# A helical minibinder against a Lactobacillaceae monooxygenase

A phenylalanine sits at the end of a strand in this Lactobacillaceae monooxygenase, offering a partner both an aromatic ring and a backbone able to form hydrogen bonds. A 63-residue minibinder lays two helices across the surrounding site.

Target sequence: MLTKISLTFGSRQILQSIIDKYPERHFKLMQATTHTRKLALFDLSGKDTIFQSPVKLTTLDSTLDAQLNGMFYYQSFQVNGDRQKLLYNTLQKVLTEPADMNGGYMLSVDNKAEATTLVLLTAWADFEALTAWKESETFTSLKNFTSMGSDNSYYDEIYKPIF

Starting binder: NIKKEMKKIVMALMDFTYSQMEYYDELVNNDDVDDGIKKISLEIIDFLQGIFTFLFQYRIQYL

Here is the predicted structure of the unmutated complex.
């Protein structure tokens, strides 16, 4: 189980230079597919970030077999304080339910904001497996938190690996 | 409303910032570009990465 995950953004050659500089690190070079085509580099080494400009994530819970292989579904949730515990419990329940995912993490974003942003990061063998999960009763339980509103924010992105 | 309009502005800034990173990365990897310009371009890329990461988190946190 990884205790921390970080990611950064950049052009292909910028991110490749980081990969080349730190060959001992477990990096995954990924491309957004939903809202943009921008590249992201995930550091799955479980160590403190070496990125100059990271998004830093701290693990709160994970699936028993938490292997982040394949496509990633990155879901970021922010809700007001009185709904925060409900969100946490819902995400924790999602991670305990059987699915065809290769692994999943509930993470908090390390920042100085008052409201904690929670991230659900799940890995999938292919797009069909993810699509089937998004039609499941498990995903339906998340829909209370995916609506855009004045009191909450939601962002999602599907990342595919770059070969 | 103001939040929706701010979100559009932030997303446009993220797109612009990223395209600028791509532009300067192309200069760094162009053999016809002066080494002084390549050095400055690398510093600009580091700055742009910071701006992009800030905007990414700001959009999620506040918009």
């Amino acid at each position: 189980m990884l205790t921390k995950i970080s990611l950064t953004f950049g052009s292909r050659q910028i991110l490749q230079s980081i990969i080349d500089k730190y060959p001992e690190r477990h990096f995954k070079l990924m491309q957004a597919t939903t809202h943009t085509r921008k590249l992201a580099l995930f550091d799955l080494s479980g160590k403190d970030t070496i990125f100059q400009s990271p998004v830093k994530l701290t693990t709160l819970d994970s699936t028993l077999d938490a292997q982040l292989n394949g496509m990633f579904y990155y879901q970021s949730f922010q809700v007001n304080g009185d709904r925060q515990k409900l969100l946490y419990n819902t995400l924790q329940k999602v991670l305990t339910e059987p699915a065809d995912m290769n692994g999943g993490y509930m993470l908090s974003v390390d920042n100085k904001a008052e409201a904690t942003t929670l991230v659900l990061l799940t890995a999938w063998a292919d797009f069909e497996a993810l699509t089937a999960w998004k039609e499941s009763e498990t995903f339906t339980s998340l829909k209370n938190f995916t609506s855009m509103g004045s009191d909450n924010s939601y962002y999602d992105e599907i990342y595919k690996p770059i070969f | 409303n103001i939040k929706k309009e701010m979100k559009k502005i932030v997303m446009a800034l993220m797109d612009f910032t990223y395209s600028q990173m791509e532009y300067y990365d192309e200069l760094v990897n162009n053999d016809d570009v002066d080494d002084g310009i390549k050095k400055i371009s690398l510093e600009i890329i580091d700055f742009l990465q910071g701006i992009f990461t800030f905007l990414f988190q700001y959009r999620i946190q506040y918009l």

All structures and effects described here come from computation, and none has been checked by experiment. Each mutant is built on and compared with the current lead, initially the starting binder.

## 1. F56V

Valine replaces binder F56, a helix 2 residue resting against target F9, V55 and Y155. Computed binding goes down sharply. The mutant has no reliable bound arrangement, probably because valine is too short to span the surface the ring covers.

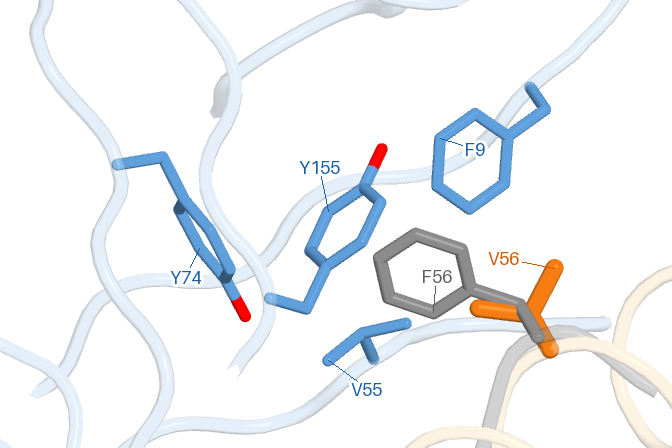
F56V overlaid on the current lead's pose, with the old side chain gray, the new one orange and target F9, V55, Y74 and Y155 blue. Throughout, dashed lines are the polar contacts of just the one model drawn; only those that persist from model to model count as bonds in the text.

## 2. Y18Q

On helix 1, binder Y18 lies against target G10 and K38 and hydrogen-bonds to the backbone of G10 and L39. Glutamine here is predicted to be very damaging. No convincing complex forms in the model, suggesting that an amide cannot replace the ring's packing and the hydroxyl's reach.

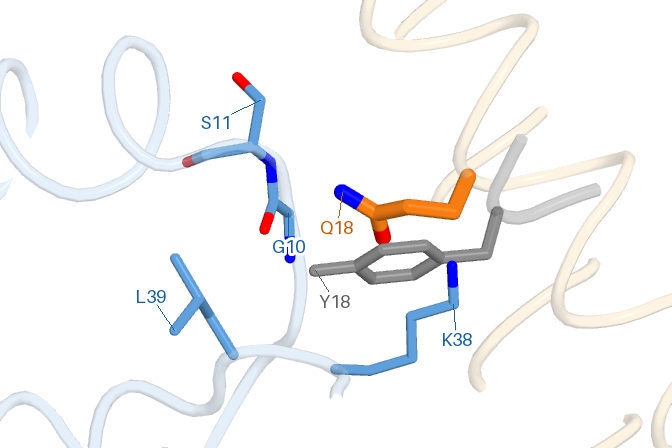
Y18Q beside target G10, S11, K38 and L39.

## 3. Q49F

Binder Q49, on helix 2, hydrogen-bonds to the backbone of target F9. Changing it to phenylalanine is expected to hurt badly. The binder's placement becomes uncertain, plausibly because a bulky ring with no polar group now faces that backbone.

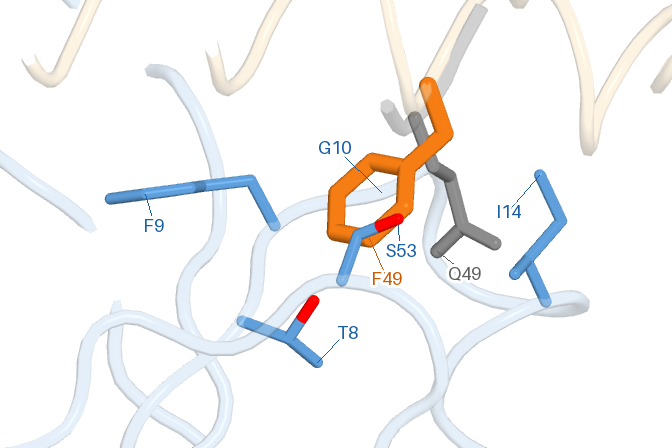
Q49F overlaid on the current lead's pose, with target T8, F9, G10, I14 and S53.

## 4. N29Q and F52Y

Binder N29, on helix 1, touches and hydrogen-bonds to target Q13, while F52, on helix 2, meets target F9 and K38. With glutamine and tyrosine in their respective places, computed binding goes up, and this mutant becomes the current lead.

Q29 still touches Q13 but loses the hydrogen bond, and Y52 keeps both neighbors. A hydroxyl may suit the surroundings of a lysine, but neither substitution can be credited alone.

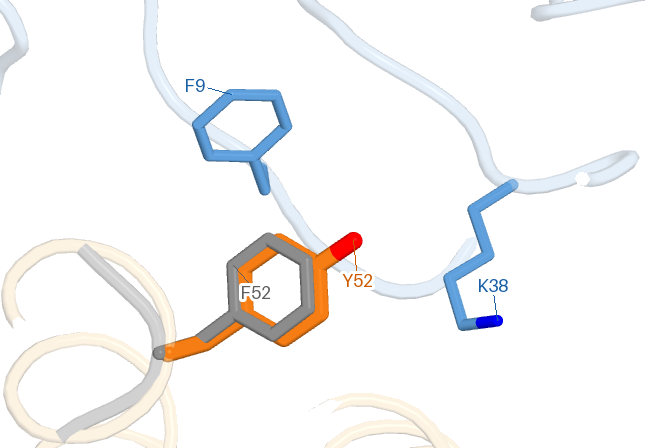
F52Y with target F9 and K38.

## 5. M11E

Glutamate replaces binder M11, a helix 1 residue with no lasting target contact. The substitution is predicted to be advantageous and is carried forward. E11 makes no steady contact either, although binder F56 now also reaches target Y74. A charged side chain may suit an exposed position better, but no direct contact explains the gain.

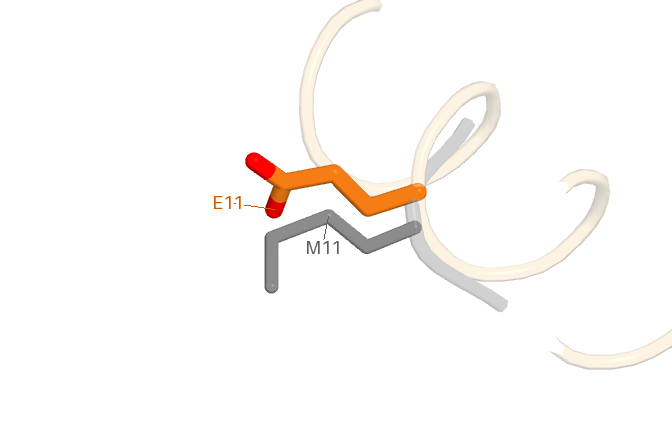
M11E, with no target residue near enough to draw.

## 6. F56I

Binder F56, now nestled against target F9, V55, Y74 and Y155, becomes isoleucine. Computed binding drops steeply, and no dependable pose emerges. Hydrophobicity alone seems insufficient here, since a branched chain lacks the broad, flat face of a ring.

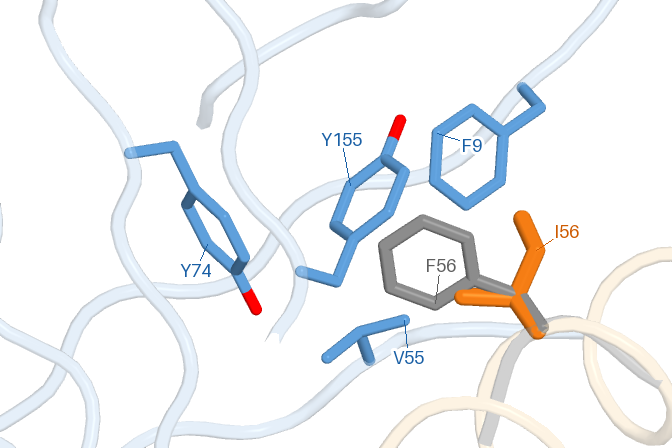
F56I overlaid on the current lead's pose, among target F9, V55, Y74 and Y155.

## 7. M14Y

Binder M14, on helix 1, only grazes target K38. Tyrosine in its place is predicted to be severely damaging. Y14 brushes target T36, K38 and Y155, and binder Q61 gains contact with target Q78. These contacts do not explain the loss, though a rigid ring may fit poorly where methionine can bend.

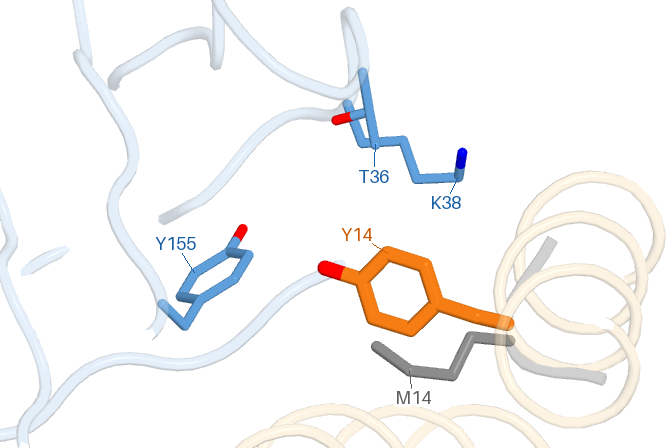
M14Y near target T36, K38 and Y155.

## 8. F56Y and L63N

This mutant adds a hydroxyl to binder F56, amid target F9, V55, Y74 and Y155, and puts asparagine at the terminal L63, which skims target S153. Together they are expected to hurt.

Y56 keeps its neighbors and hydrogen-bonds to target Y159, while N63 still skims S153. Binder T53 gains contact with target V55, and binder R59 bonds to Y155. Burying a hydroxyl may cost more than the new bonds repay, but L63N could also be responsible.

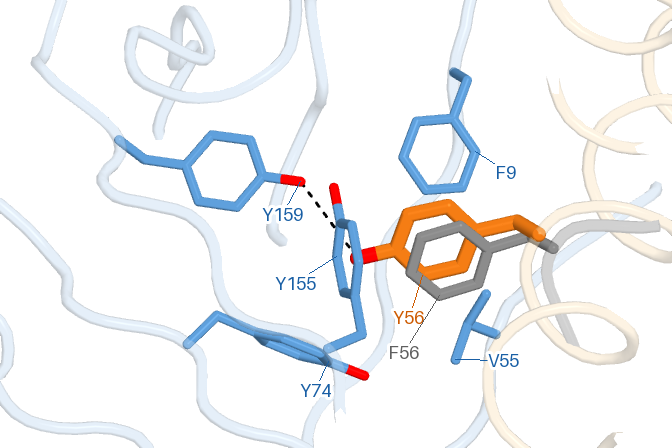
F56Y with target F9, V55, Y74, Y155 and Y159.

## 9. R59H

Histidine replaces binder R59, which leans on target Y155 from late in helix 2. Computed binding goes down. H59 retains that contact, and binder K3 and D46 gain contacts with target N152 and Q52, respectively. However, binder F56 loses target Y74, and the backbone of binder I60 releases target S153. The shorter side chain may seat this end of the helix less well.

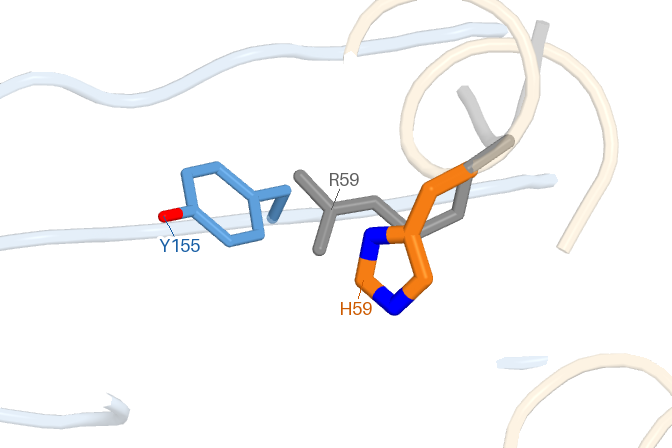
R59H against target Y155.

## 10. D46N

Binder D46, on helix 2, lightly touches target Q52 and S53. Asparagine is predicted to be tolerated, without displacing the current lead. N46 settles against Q52, and the even result suggests that the negative charge matters little.

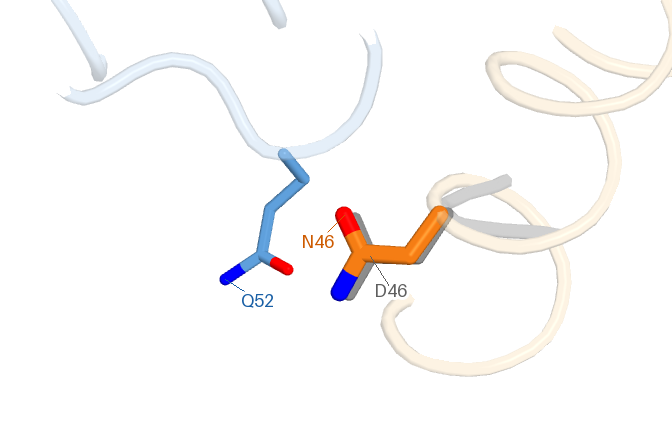
D46N next to target Q52.

## 11. K7R and F56L

Arginine replaces binder K7, a helix 1 residue grazing target M148, S153 and Y154, and leucine replaces F56 against target F9, V55, Y74 and Y155. Computed binding falls heavily.

R7 brushes only M148, and L56 keeps only F9. Binder Q57, R59 and I60 lose their packing against target V55, Y155 and S76, respectively, although binder K3 gains hydrogen bonds. The missing ring is the likelier cause, but this pair cannot establish that.

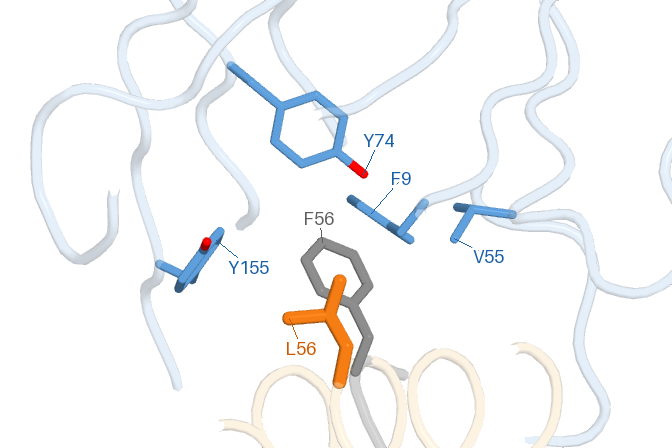
F56L among target F9, V55, Y74 and Y155.

## 12. D46S

Serine takes the place of binder D46, at the fringe of target Q52 and S53. Computed binding holds steady, and the current lead stays. S46 hydrogen-bonds to Q52, perhaps merely replacing a bond that water would supply.

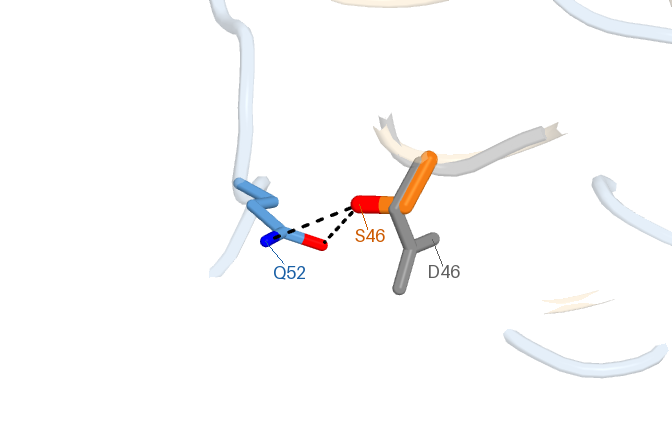
D46S next to target Q52.

## 13. Y52W and I60N

Binder Y52, against target F9 and K38, becomes tryptophan. Binder I60, which touches target S76 and Y155 from helix 2 and bonds through its backbone to S153, becomes asparagine. The pair is predicted to be tolerated but is not kept.

Both positions retain their packing partners. The S153 bond disappears, while binder K3 bonds to the backbone of target G149 and N152. Both positions seem adaptable, although opposing effects could cancel.

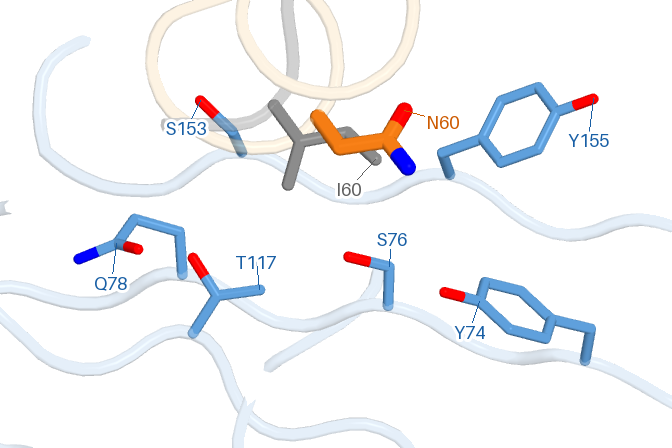
I60N with target Y74, S76, Q78, T117, S153 and Y155.

## 14. Q57I

Binder Q57, on helix 2, rests on target V55. Isoleucine here is expected to help, and it joins the current lead.

I57 only brushes target P54 and V55. Binder K3 and R59 gain hydrogen bonds to the backbone of target N152 and Y154, respectively, while binder I60 lets go of target S76 and S153. A nonpolar side chain may suit proline and valine neighbors, though the benefit could also come from a small shift of the binder.

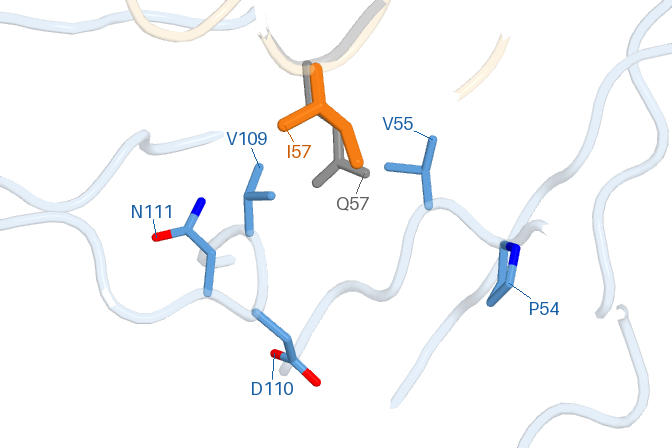
Q57I near target P54, V55, V109, D110 and N111.

## 15. M21Y and I60Y

Tyrosines replace binder M21, which covers target G10 from helix 1, and binder I60, now against target T117 and Y155. The combination is predicted to be highly damaging. No trustworthy pose remains. Either ring might crowd the interface, and their effects cannot be separated.

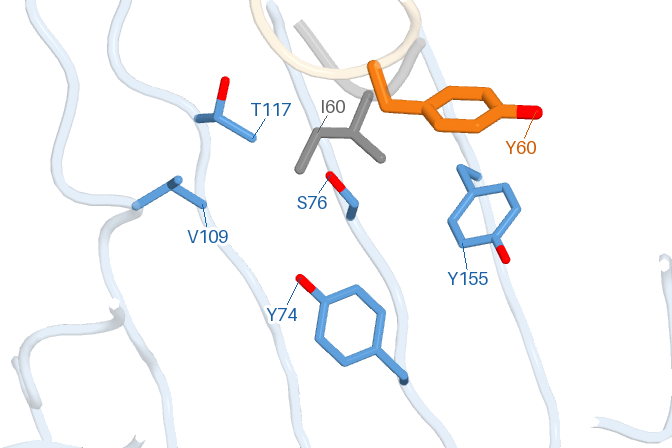
I60Y with target Y74, S76, V109, T117 and Y155.

## 16. Q29N and I60S

Binder Q29, against target Q13, returns to asparagine, and binder I60, against target T117 and Y155, becomes serine. Computed binding is essentially unchanged, so neither is retained.

N29 still touches Q13, and S60 hydrogen-bonds to target S76. Binder K3 and K7 gain bonds to the target backbone as R59 loses one. New polar contacts may offset the lost packing.

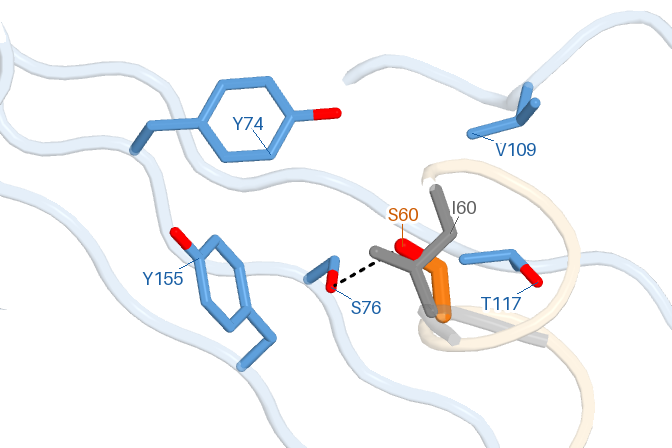
I60S with target Y74, S76, V109, T117 and Y155.

## 17. F56L

Leucine alone now replaces binder F56 against target F9, V55, Y74 and Y155. This is expected to hurt greatly, and the binder cannot be placed reliably. Leucine is thus enough for a large predicted loss without K7R, presumably because it cannot cover the same surface as the ring.

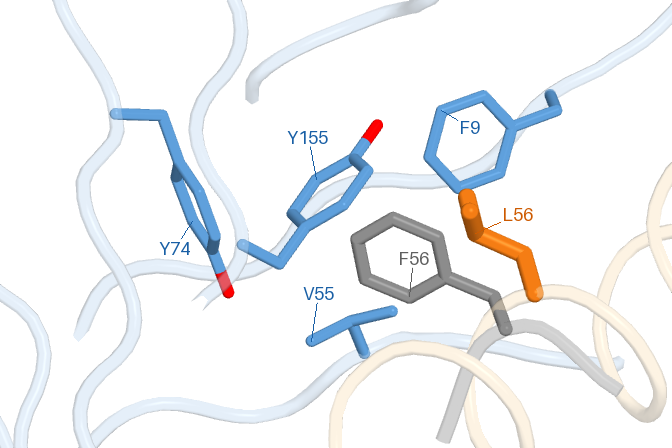
F56L beside target F9, V55, Y74 and Y155.

## 18. L42A

Binder L42, on helix 2, makes glancing contact with target I14. Trimming it to alanine is predicted to be neutral, and the current lead stands. A42 has no persistent target contact, and binder K3 gains a bond to the backbone of target G149. The leucine appears peripheral.

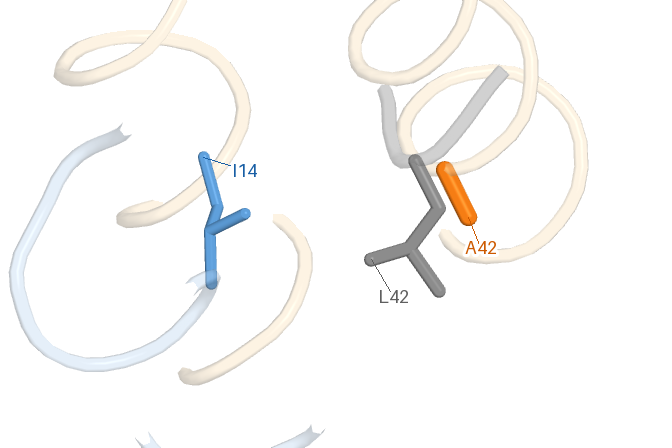
L42A near target I14.

## 19. F56I

Isoleucine again replaces binder F56 against target F9, V55, Y74 and Y155, this time beside binder I57. Computed binding goes far down.

I56 reaches only F9. Despite contacts gained by binder K3 and I57, binder R59 and L63 lose hydrogen bonds to target Y154 and S153, and binder D25 loses packing against target S11. Removing the ring seems to unsettle even distant parts of the interface.

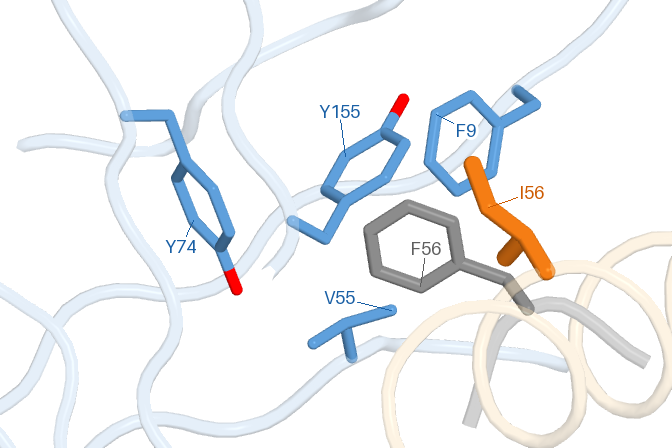
F56I among target F9, V55, Y74 and Y155.

## What the target wants from a binder

The best design is mutant 14, which carries M11E, N29Q, F52Y and Q57I. Its complex is modelled with confidence, and its predicted binding is far better than that of the starting binder.

Its sequence: NIKKEMKKIVEALMDFTYSQMEYYDELVQNDDVDDGIKKISLEIIDFLQGIYTFLFIYRIQYL

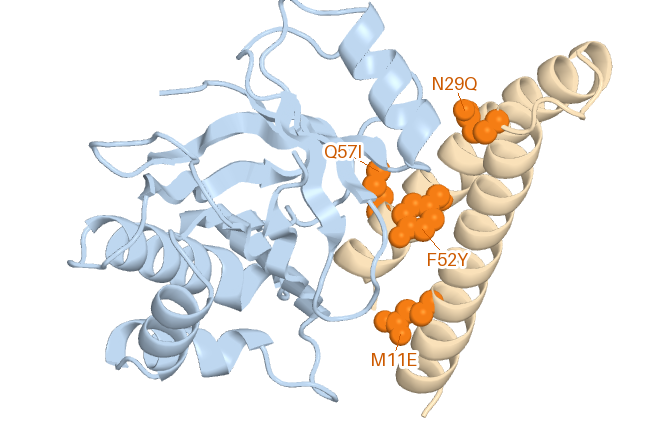
The whole complex, with the target pale blue, the binder pale orange and side chains that differ from the start as orange spheres.

The predictions favor phenylalanine at binder position 56, spanning target F9, V55, Y74 and Y155. They also favor tyrosine at 18 and glutamine at 49, both bonding to the target backbone, and arginine at 59 along target Y155. Around these, binder D15 forms a salt bridge with target K38, and binder D25 and T53 add hydrogen bonds, although no mutant tests those three.

Glutamate at binder position 11 and isoleucine at 57 are expected to help, as is Q29 paired with Y52. Positions 42 and 46 appear permissive, and 60 accepts small polar residues in the pairs examined. The predictions argue against aliphatic residues at 56, phenylalanine at 49, tyrosine at 14, and tyrosines at 21 and 60 together.